User: The target is an aminopeptidase from Pseudomonadota, possibly a single domain of it: MVRLADYPQLADLAWNRTDEFIPADEALQLYERNWRFIEPARLNERERNLIERLRAEFGNGDLNA

The starting antibody Fv, numbered sequentially along each chain, is: VH: EVKLVESGGGLVQPGGSLTLSCATSGFTFSDYDMYWVRQTPEKRLEWVAYINADGSSTYYSDAVKGRFTISRDNAKNTLFLQMSRLKSEDTAVYYCARREPAGLDYWGQGTSVTVSS VL: DVVMTQTPLSLPVSLGDQASISCRSSQSLLKSSGNNQLHWYLQKPGQSPKLLIYKASNRDSGVPDRFSGSGSGTDFTLKISRVEAEDLGVYFCSQTLSKTSITFGGGTKLEIK

Backbone model:
Amino acid sequence: MVRLADYPQLADLAWNRTDEFIPADEALQLYERNWRFIEPARLNERERNLIERLRAEFGNGDLNA
Amino acid sequence: EVKLVESGGGLVQPGGSLTLSCATSGFTFSDYDMYWVRQTPEKRLEWVAYINADGSSTYYSDAVKGRFTISRDNAKNTLFLQMSRLKSEDTAVYYCARREPAGLDYWGQGTSVTVSS
Amino acid sequence: DVVMTQTPLSLPVSLGDQASISCRSSQSLLKSSGNNQLHWYLQKPGQSPKLLIYKASNRDSGVPDRFSGSGSGTDFTLKISRVEAEDLGVYFCSQTLSKTSITFGGGTKLEIK
Repeated sequence: MVRLADYPQLADLAWNRTDEFIPADEALQLYERNWRFIEPARLNERERNLIERLRAEFGNGDLNA
Repeated sequence: EVKLVESGGGLVQPGGSLTLSCATSGFTFSDYDMYWVRQTPEKRLEWVAYINADGSSTYYSDAVKGRFTISRDNAKNTLFLQMSRLKSEDTAVYYCARREPAGLDYWGQGTSVTVSS
Repeated sequence: DVVMTQTPLSLPVSLGDQASISCRSSQSLLKSSGNNQLHWYLQKPGQSPKLLIYKASNRDSGVPDRFSGSGSGTDFTLKISRVEAEDLGVYFCSQTLSKTSITFGGGTKLEIK
């Protein structure tokens, strides 16, 4: 489970969710489907670490759709 | 290419009913939240109704709440707006629009609704 | 509701002129991500609105670089460096802070003087 409030750009992608937490695989899906709206220079260290963990667990290491 | 085509507009008397359709193609419709937005004769844009991708959640502007119903048929790639108890204030061009995290990225050509006695 | 105020309502220009359109919101559109939930649309005569600029400063695909968006928080500007005939129409700003709080500015008509 991923707390949306901890990850500002993920929270922007989850604009239609009211949940405090979402499943980790859904978080990866949001990043993959919407990567064009992410500004990598604005990712803080915590969010970069999340993305790396999600890639390692559920993905192939590439978030571009 | 992404296409959104509205239909079903026309002239109705106050108190009447009308159902608008929006036929979509060129994208996976069931992945997207959708809106109806209207443009008044004064050219102002106002959102009307929202539906999420699987149709389980809907919201309405205060101006139409209780009178309009948004729905979707994901098997037919079609969005609907059922309008009832129409008022002269509902006269507008109605657009369906696709929602991305960065707003409404595609709009149809619109269908005209005129409510006049 | 978040009130969006555009100025001017009408902007007469000569082709080749610079144009500047202001949009002001009653609430901050800046998210903790650093992104502003402010978008610009162009509605050419006889057409539906088309997305021009998203998140205050990002040009949509195919939008010429003579269009630029700027601003943050409550004050935003759209600039056109050299107006061409294809740029004529009505410009709208819009905010998307929430799914039920989508509001639009009143529009700015860009027209030949």

Advisor: Every structure here, and every gain, loss or tie in binding, is computed rather than measured.

User: What happens with heavy-chain Tyr35Ser/Tyr50Arg/Ala102Glu and light-chain Gly34Val?

Advisor: This variant is predicted to bind far worse than the starting design, which remains the incumbent. Originally, heavy-chain Tyr50 rests against target Trp15, Tyr35 grazes it, and Ala102 meets target Phe37. The light-chain Gly34 backbone hydrogen-bonds to target Arg42. Putting charges beside aromatic rings may be costly, but the variant has no reliable pose to show this.

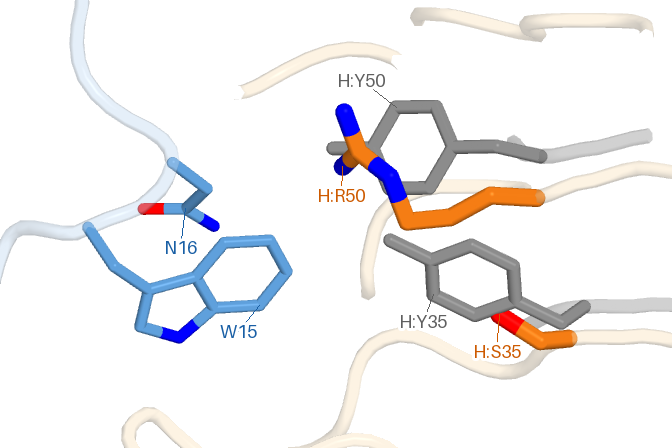
Heavy-chain Tyr50Arg/Tyr35Ser near target Trp15 and Asn16, with old side chains gray, new ones orange and target residues blue. In every panel, a dashed line is a polar contact in that particular model; only those that persist from model to model count as bonds in the text.

User: And heavy-chain Tyr35His with light-chain Gly34Ala/Gln37Arg/Lys55Arg?

Advisor: The calculation strongly disfavors it and cannot place it with confidence. In the incumbent's light chain, Lys55 hydrogen-bonds to the backbone of target Phe37, and Gln37 brushes target Asp12. Heavy-chain Tyr35 and light-chain Gly34 change again. Glycine allows backbone shapes that other residues resist, which might matter for its bond to target Arg42.

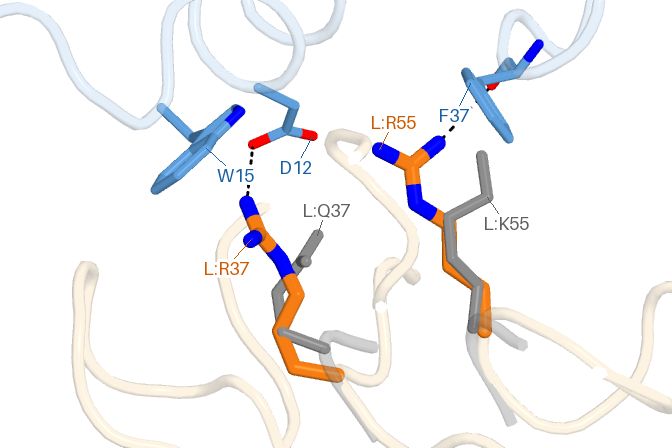
Light-chain Lys55Arg/Gln37Arg with target Asp12, Trp15 and Phe37.

User: What about heavy-chain Arg99Lys with light-chain Ser98Gly?

Advisor: It is a far poorer predicted binder, with no dependable pose. Heavy-chain Arg99, in CDR-H3, lies against target Trp15, while light-chain Ser98 has no lasting target contact. Lysine keeps the positive charge and glycine may loosen CDR-L3, but the contacts don't explain so large a drop.

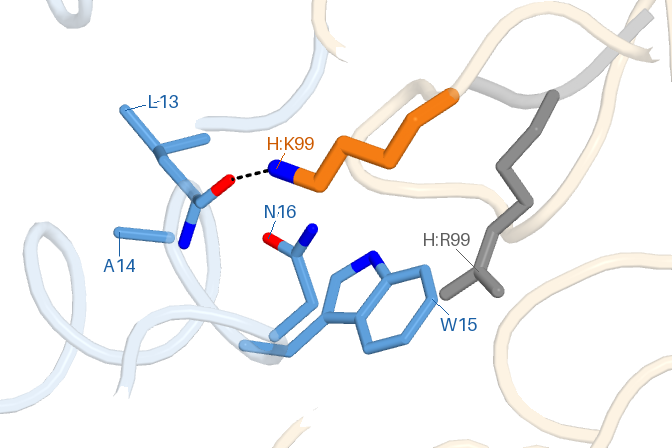
Heavy-chain Arg99Lys beside target Leu13, Ala14, Trp15 and Asn16.

User: How does heavy-chain Tyr35Arg/Arg99Leu/Glu100Phe with light-chain Ser33Asn fare?

Advisor: Predicted binding is much worse, and the pose becomes uncertain. Heavy-chain Glu100 forms a salt bridge with target Arg36, which phenylalanine cannot reproduce. Light-chain Ser33 sits against target Pro8 and Gln9 and hydrogen-bonds to Asp12. Two neighbors of target Trp15 change too, so the lost charge pair is only one possible cause.

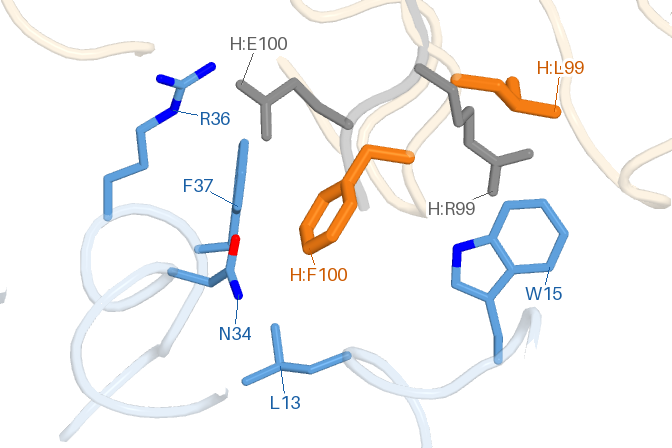
Heavy-chain Glu100Phe/Arg99Leu with target Trp15, Arg36 and Phe37.

User: What does heavy-chain Tyr50Asn with light-chain Tyr54Ala do?

Advisor: This pair is heavily disfavored by the calculation. Heavy-chain Tyr50 covers target Trp15, and light-chain Tyr54, a framework residue, leans on target Phe37. Removing both rings at once plausibly costs too much buried surface, though no trustworthy pose shows which loss matters.

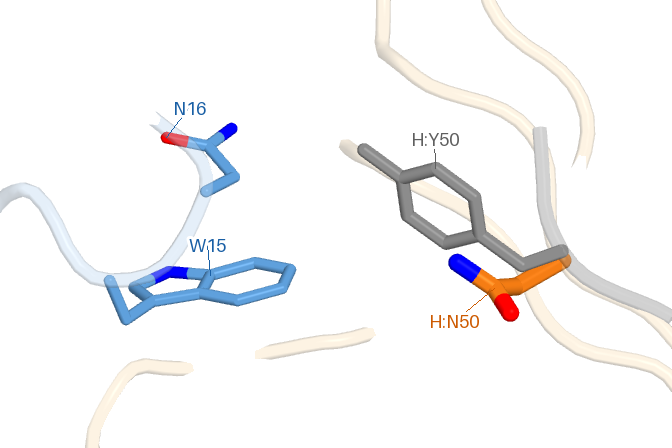
Heavy-chain Tyr50Asn near target Trp15 and Asn16, with the variant laid onto the earlier design's pose.

User: And heavy-chain Pro101Trp with light-chain Asn35Asp?

Advisor: The variant is predicted to bind far worse, and its placement is unresolved. Heavy-chain Pro101 nestles among target Leu13, Trp15, Asn34 and Phe37, where tryptophan may be too large. Light-chain Asn35 hydrogen-bonds to target Asp12 and Arg42. Aspartate could suit the arginine but would be expected to repel Asp12.

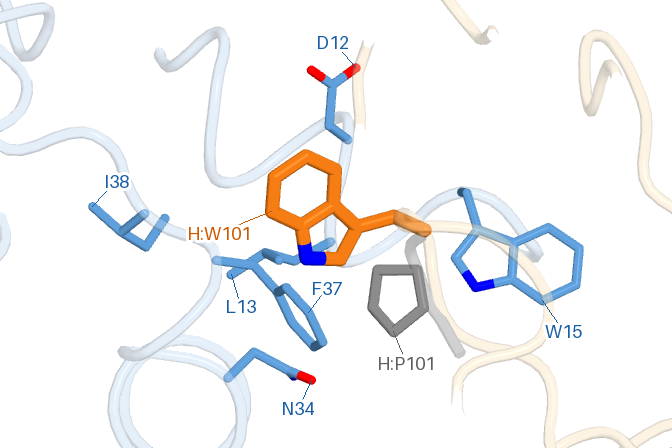
Heavy-chain Pro101Trp among target Leu13, Trp15, Asn34 and Phe37.

User: What about heavy-chain Arg99Trp with light-chain Lys99Arg?

Advisor: It is a much poorer predicted binder. Both original residues touch target Trp15, and light-chain Lys99 also contacts target Asn16 and hydrogen-bonds to its backbone. Two bulkier side chains may crowd this loop, although the modelled complex is too uncertain to tell.

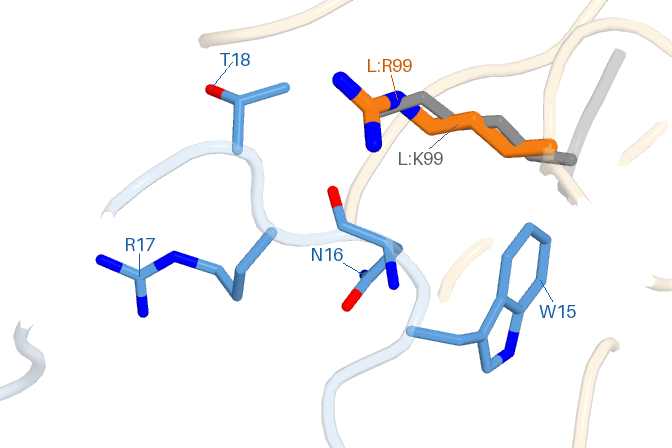
Light-chain Lys99Arg beside target Trp15, Asn16, Arg17 and Thr18.

User: What comes of heavy-chain Glu100Arg/Ala102Leu?

Advisor: The calculation disfavors it by a wide margin and settles on no convincing pose. Both positions border target Phe37. Leucine is chemically reasonable beside that ring, whereas arginine replaces the salt bridge to target Arg36 with a like charge. Repulsion is a plausible cause, but the edits aren't separated.

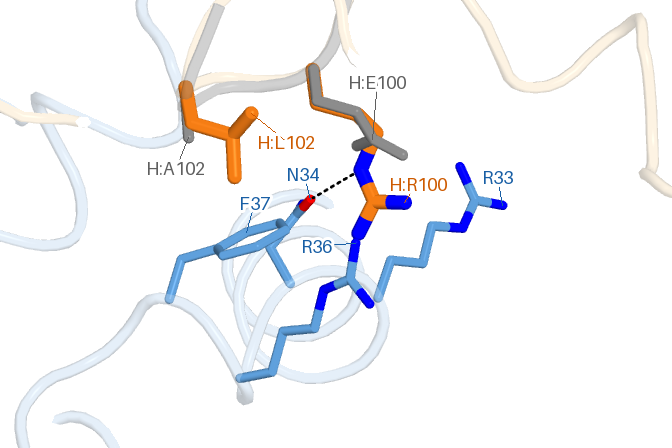
Heavy-chain Glu100Arg/Ala102Leu with target Arg33, Asn34, Arg36 and Phe37.

User: And heavy-chain Arg99Lys with light-chain Gly34Met?

Advisor: Binding is predicted to be far worse, again without a credible pose. The edits alter the heavy-chain contact with target Trp15 and the light-chain residue whose backbone binds target Arg42. Valine, alanine and methionine have now each replaced that glycine in disfavored variants, suggesting little room there, though other edits always came along.

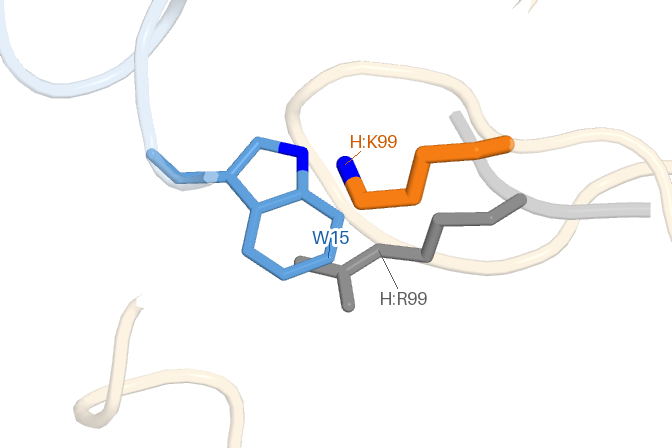
Heavy-chain Arg99Lys beside target Trp15.

User: How does heavy-chain Tyr50Asp/Ser57Thr with light-chain Ser33Leu/Lys99Gln fare?

Advisor: This variant is predicted to bind better and becomes the incumbent, carrying all four edits forward in a shifted pose. Heavy-chain Asp50 hydrogen-bonds to target Asn16, where tyrosine lay on Trp15. Heavy-chain Thr57 rests on target Arg17 and hydrogen-bonds to it, where serine had no steady partner.

Light-chain Leu33 gives up serine's contacts with target Pro8 and Asp12, stays against Gln9, and meets Arg42 through both packing and a backbone hydrogen bond. Light-chain Gln99 leaves target Trp15 and Asn16 to hydrogen-bond with the backbone of Arg17 and Asp19.

Elsewhere in the heavy chain, Asp31 gains a salt bridge to target Arg33, and Tyr35 settles onto target Trp15 and Asn16. Asp33 and Pro101 lose their packing against target Trp15, and Glu100 against Phe37. A better polar match to the target's loop may explain the gain, but no single edit can take the credit.

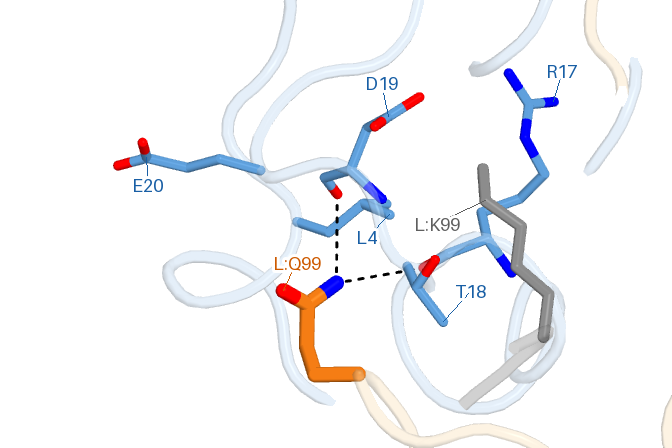
Light-chain Lys99Gln with target Arg17, Thr18 and Asp19, the old binder laid onto the new pose.

User: From there, what about heavy-chain Asp31Asn/Thr57Glu?

Advisor: It is a far poorer predicted binder than the new incumbent and has no reliable pose. Asparagine removes the charge that pairs with target Arg33. Glutamate might seem suited to target Arg17, but it is longer than threonine and may disturb the existing packing and hydrogen bond.

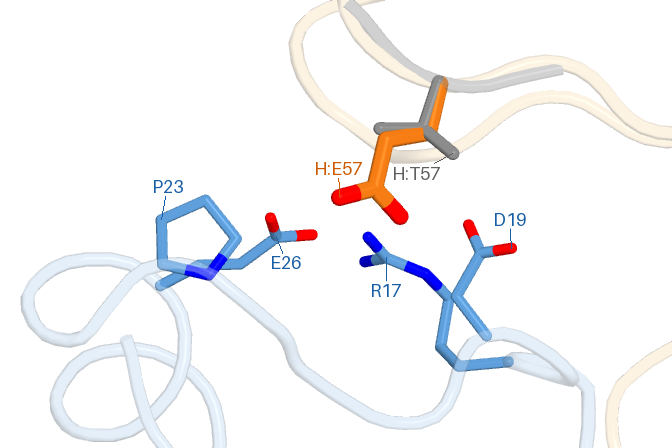
Heavy-chain Thr57Glu near target Arg17, Asp19 and Glu26, with the variant laid onto the earlier design's pose.

User: And heavy-chain Tyr35Trp/Ala53Phe/Thr57Asn with light-chain Lys31Pro?

Advisor: The calculation strongly disfavors this set, leaving its pose undetermined. Proline cannot keep light-chain Lys31's salt bridge to target Asp12. In the heavy chain, tryptophan may overfill Tyr35's place against target Trp15 and Asn16, and Thr57's fit to target Arg17 is altered. Heavy-chain Ala53 has no stable contact to lose.

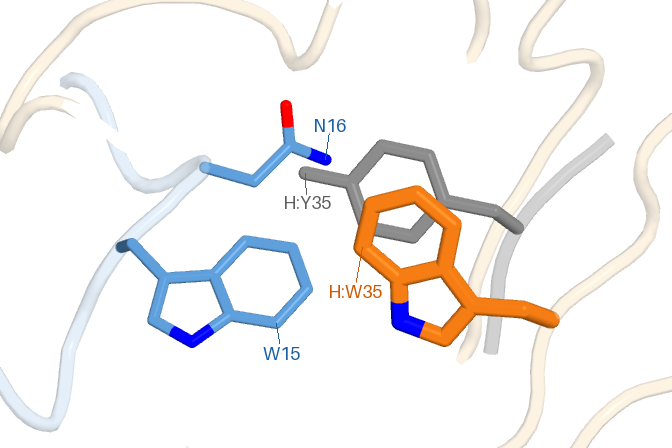
Heavy-chain Tyr35Trp beside target Trp15 and Asn16.

User: What happens with heavy-chain Asp33Tyr/Thr57Tyr/Glu100Ile and light-chain Thr96Phe?

Advisor: Predicted binding drops sharply, and no firm pose emerges. In the incumbent, heavy-chain Asp33 and Thr57 hydrogen-bond to target Asn16 and Arg17 respectively, and light-chain Thr96 touches target Trp15. Three new rings could crowd that loop. Isoleucine also forfeits heavy-chain Glu100's salt bridge to target Arg36.

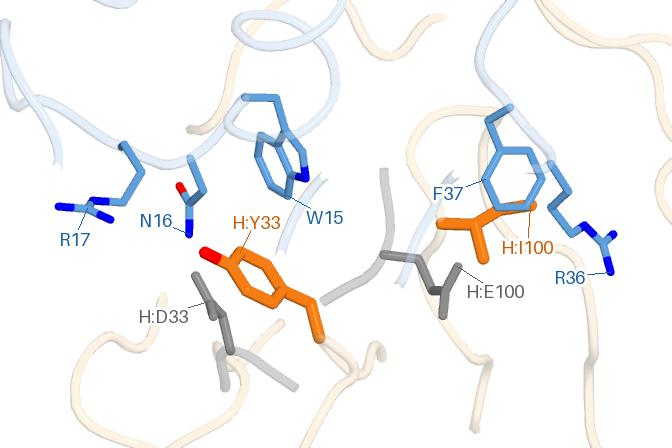
Heavy-chain Glu100Ile/Asp33Tyr with target Trp15, Asn16, Arg17, Arg36 and Phe37.

User: What about heavy-chain Asp33Ser with light-chain Thr96Ile/Leu97Ala/Ser101Asn?

Advisor: This is a much poorer predicted binder, with no secure placement. Serine removes a negative charge near target Glu26, which might help, but may not reach target Asn16 as aspartate does. In the light chain, Thr96 lies against target Trp15, while Leu97 and Ser101 only skim target Trp15 and Thr18 respectively. The cause remains unclear.

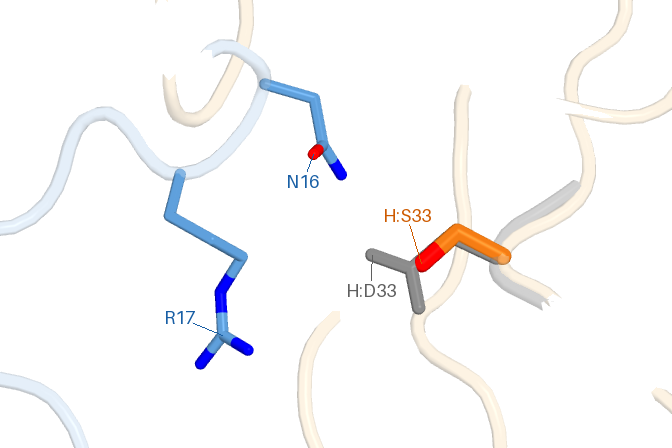
Heavy-chain Asp33Ser near target Asn16 and Arg17, with the variant laid onto the earlier design's pose.

User: And heavy-chain Asp33His/Thr57Gln?

Advisor: The pair is predicted to bind far worse and cannot be positioned reliably. Both replacements can form hydrogen bonds, yet both are larger than the residues that bind target Asn16 and Arg17. Reach and geometry may therefore matter here as much as polarity.

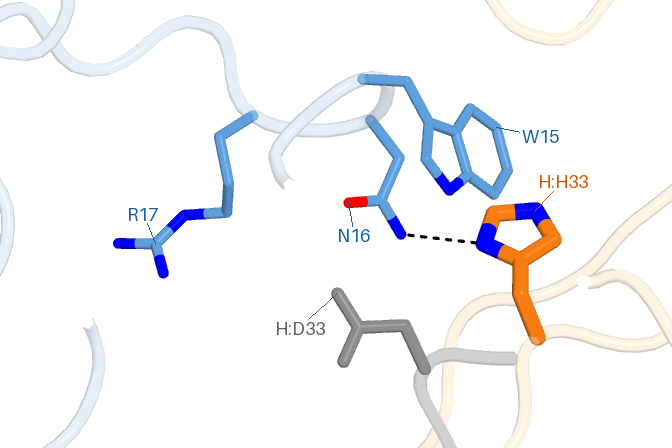
Heavy-chain Asp33His beside target Trp15, Asn16 and Arg17.

User: How does heavy-chain Ala102Pro with light-chain Gln37Leu/Thr96Gly/Gln99Arg fare?

Advisor: It is heavily disfavored by the calculation, and its pose is doubtful. In the light chain, glycine removes the side chain against target Trp15, arginine may not reproduce Gln99's bonds to the backbone of target Arg17 and Asp19, and leucine changes a marginal contact with target Asp12. Proline could also distort CDR-H3 beside target Phe37.

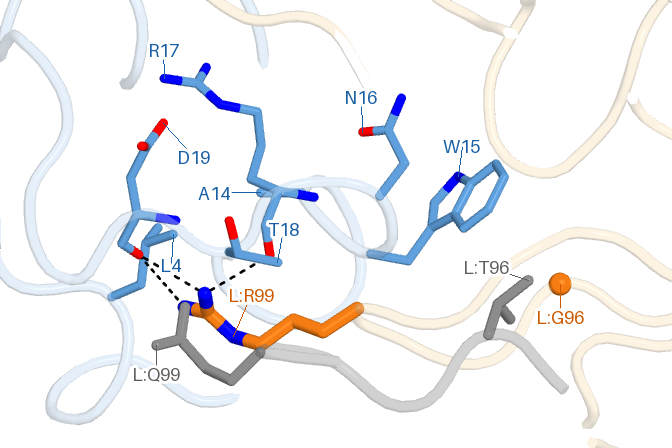
Light-chain Gln99Arg/Thr96Gly with target Trp15, Arg17 and Asp19.

User: What does heavy-chain Arg99Lys/Ala102Met do?

Advisor: It is a better predicted binder, and both edits join the incumbent. Lys99 keeps arginine's contacts, lying against target Trp15 and Asn16 and hydrogen-bonding to Asn16 and the Leu13 backbone. Met102 meets target Phe37 as alanine does, and its longer, flexible side chain may cover the ring more fully. The partners are unchanged, so they don't reveal which edit helps. Arg99Lys also appears in two disfavored variants, so its companion edits or the earlier pose probably matter.

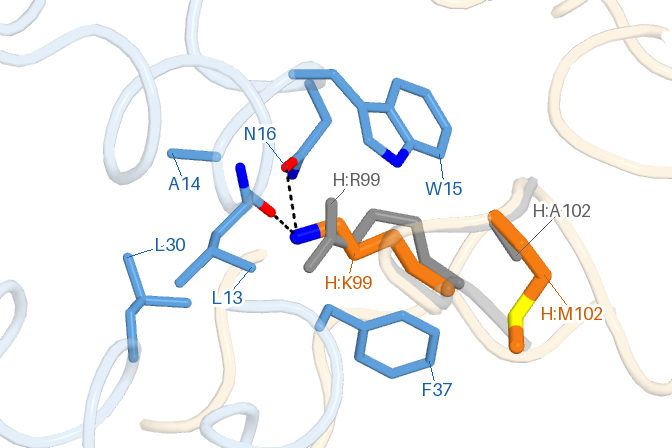
Heavy-chain Arg99Lys/Ala102Met with target Leu13, Trp15, Asn16 and Phe37.

User: Which design comes out best overall?

Advisor: The one with heavy-chain Tyr50Asp/Ser57Thr/Arg99Lys/Ala102Met and light-chain Ser33Leu/Lys99Gln. It is predicted to bind far better than the start, with moderate confidence in the modelled interface.

Its sequence is: VH: EVKLVESGGGLVQPGGSLTLSCATSGFTFSDYDMYWVRQTPEKRLEWVADINADGSTTYYSDAVKGRFTISRDNAKNTLFLQMSRLKSEDTAVYYCARKEPMGLDYWGQGTSVTVSS VL: DVVMTQTPLSLPVSLGDQASISCRSSQSLLKSLGNNQLHWYLQKPGQSPKLLIYKASNRDSGVPDRFSGSGSGTDFTLKISRVEAEDLGVYFCSQTLSQTSITFGGGTKLEIK

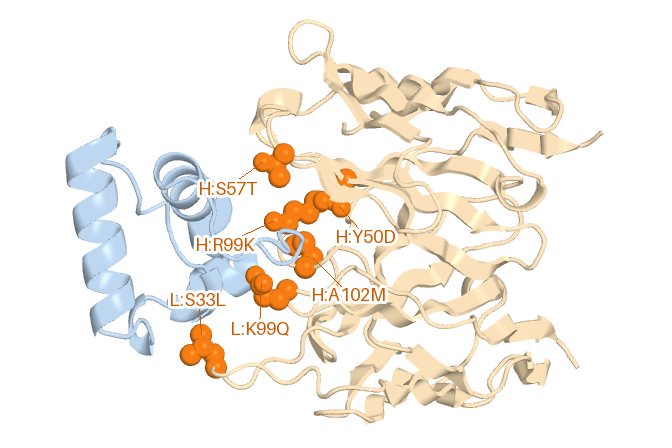
The whole final complex, with the target pale blue, the binder pale orange and the side chains that differ from the start as orange spheres.

User: What does this target want from a binder?

Advisor: The predictions favor close packing around two target rings. Trp15 is surrounded by heavy-chain Tyr35, Lys99 and Leu104 and light-chain Thr96 and Ile102. Phe37 takes nonpolar partners, heavy-chain Pro101 and Met102.

Along the target's loop from Asn16 to Asp19, they favor hydrogen bonding: short polar side chains at heavy-chain 33, 50 and 57, along with heavy-chain Tyr59 and light-chain Gln99. Around these, heavy-chain Asp31 and Glu100 pair with target Arg33 and Arg36, light-chain Lys31 pairs with target Asp12, and light-chain Leu33 rests on target Gln9 and Arg42.

They disfavor variants that break those salt bridges, enlarge heavy-chain Asp33, Thr57 or Pro101, or replace heavy-chain Tyr35 or light-chain Gly34. Since every variant combines edits, these cautions apply most firmly to the combinations tried.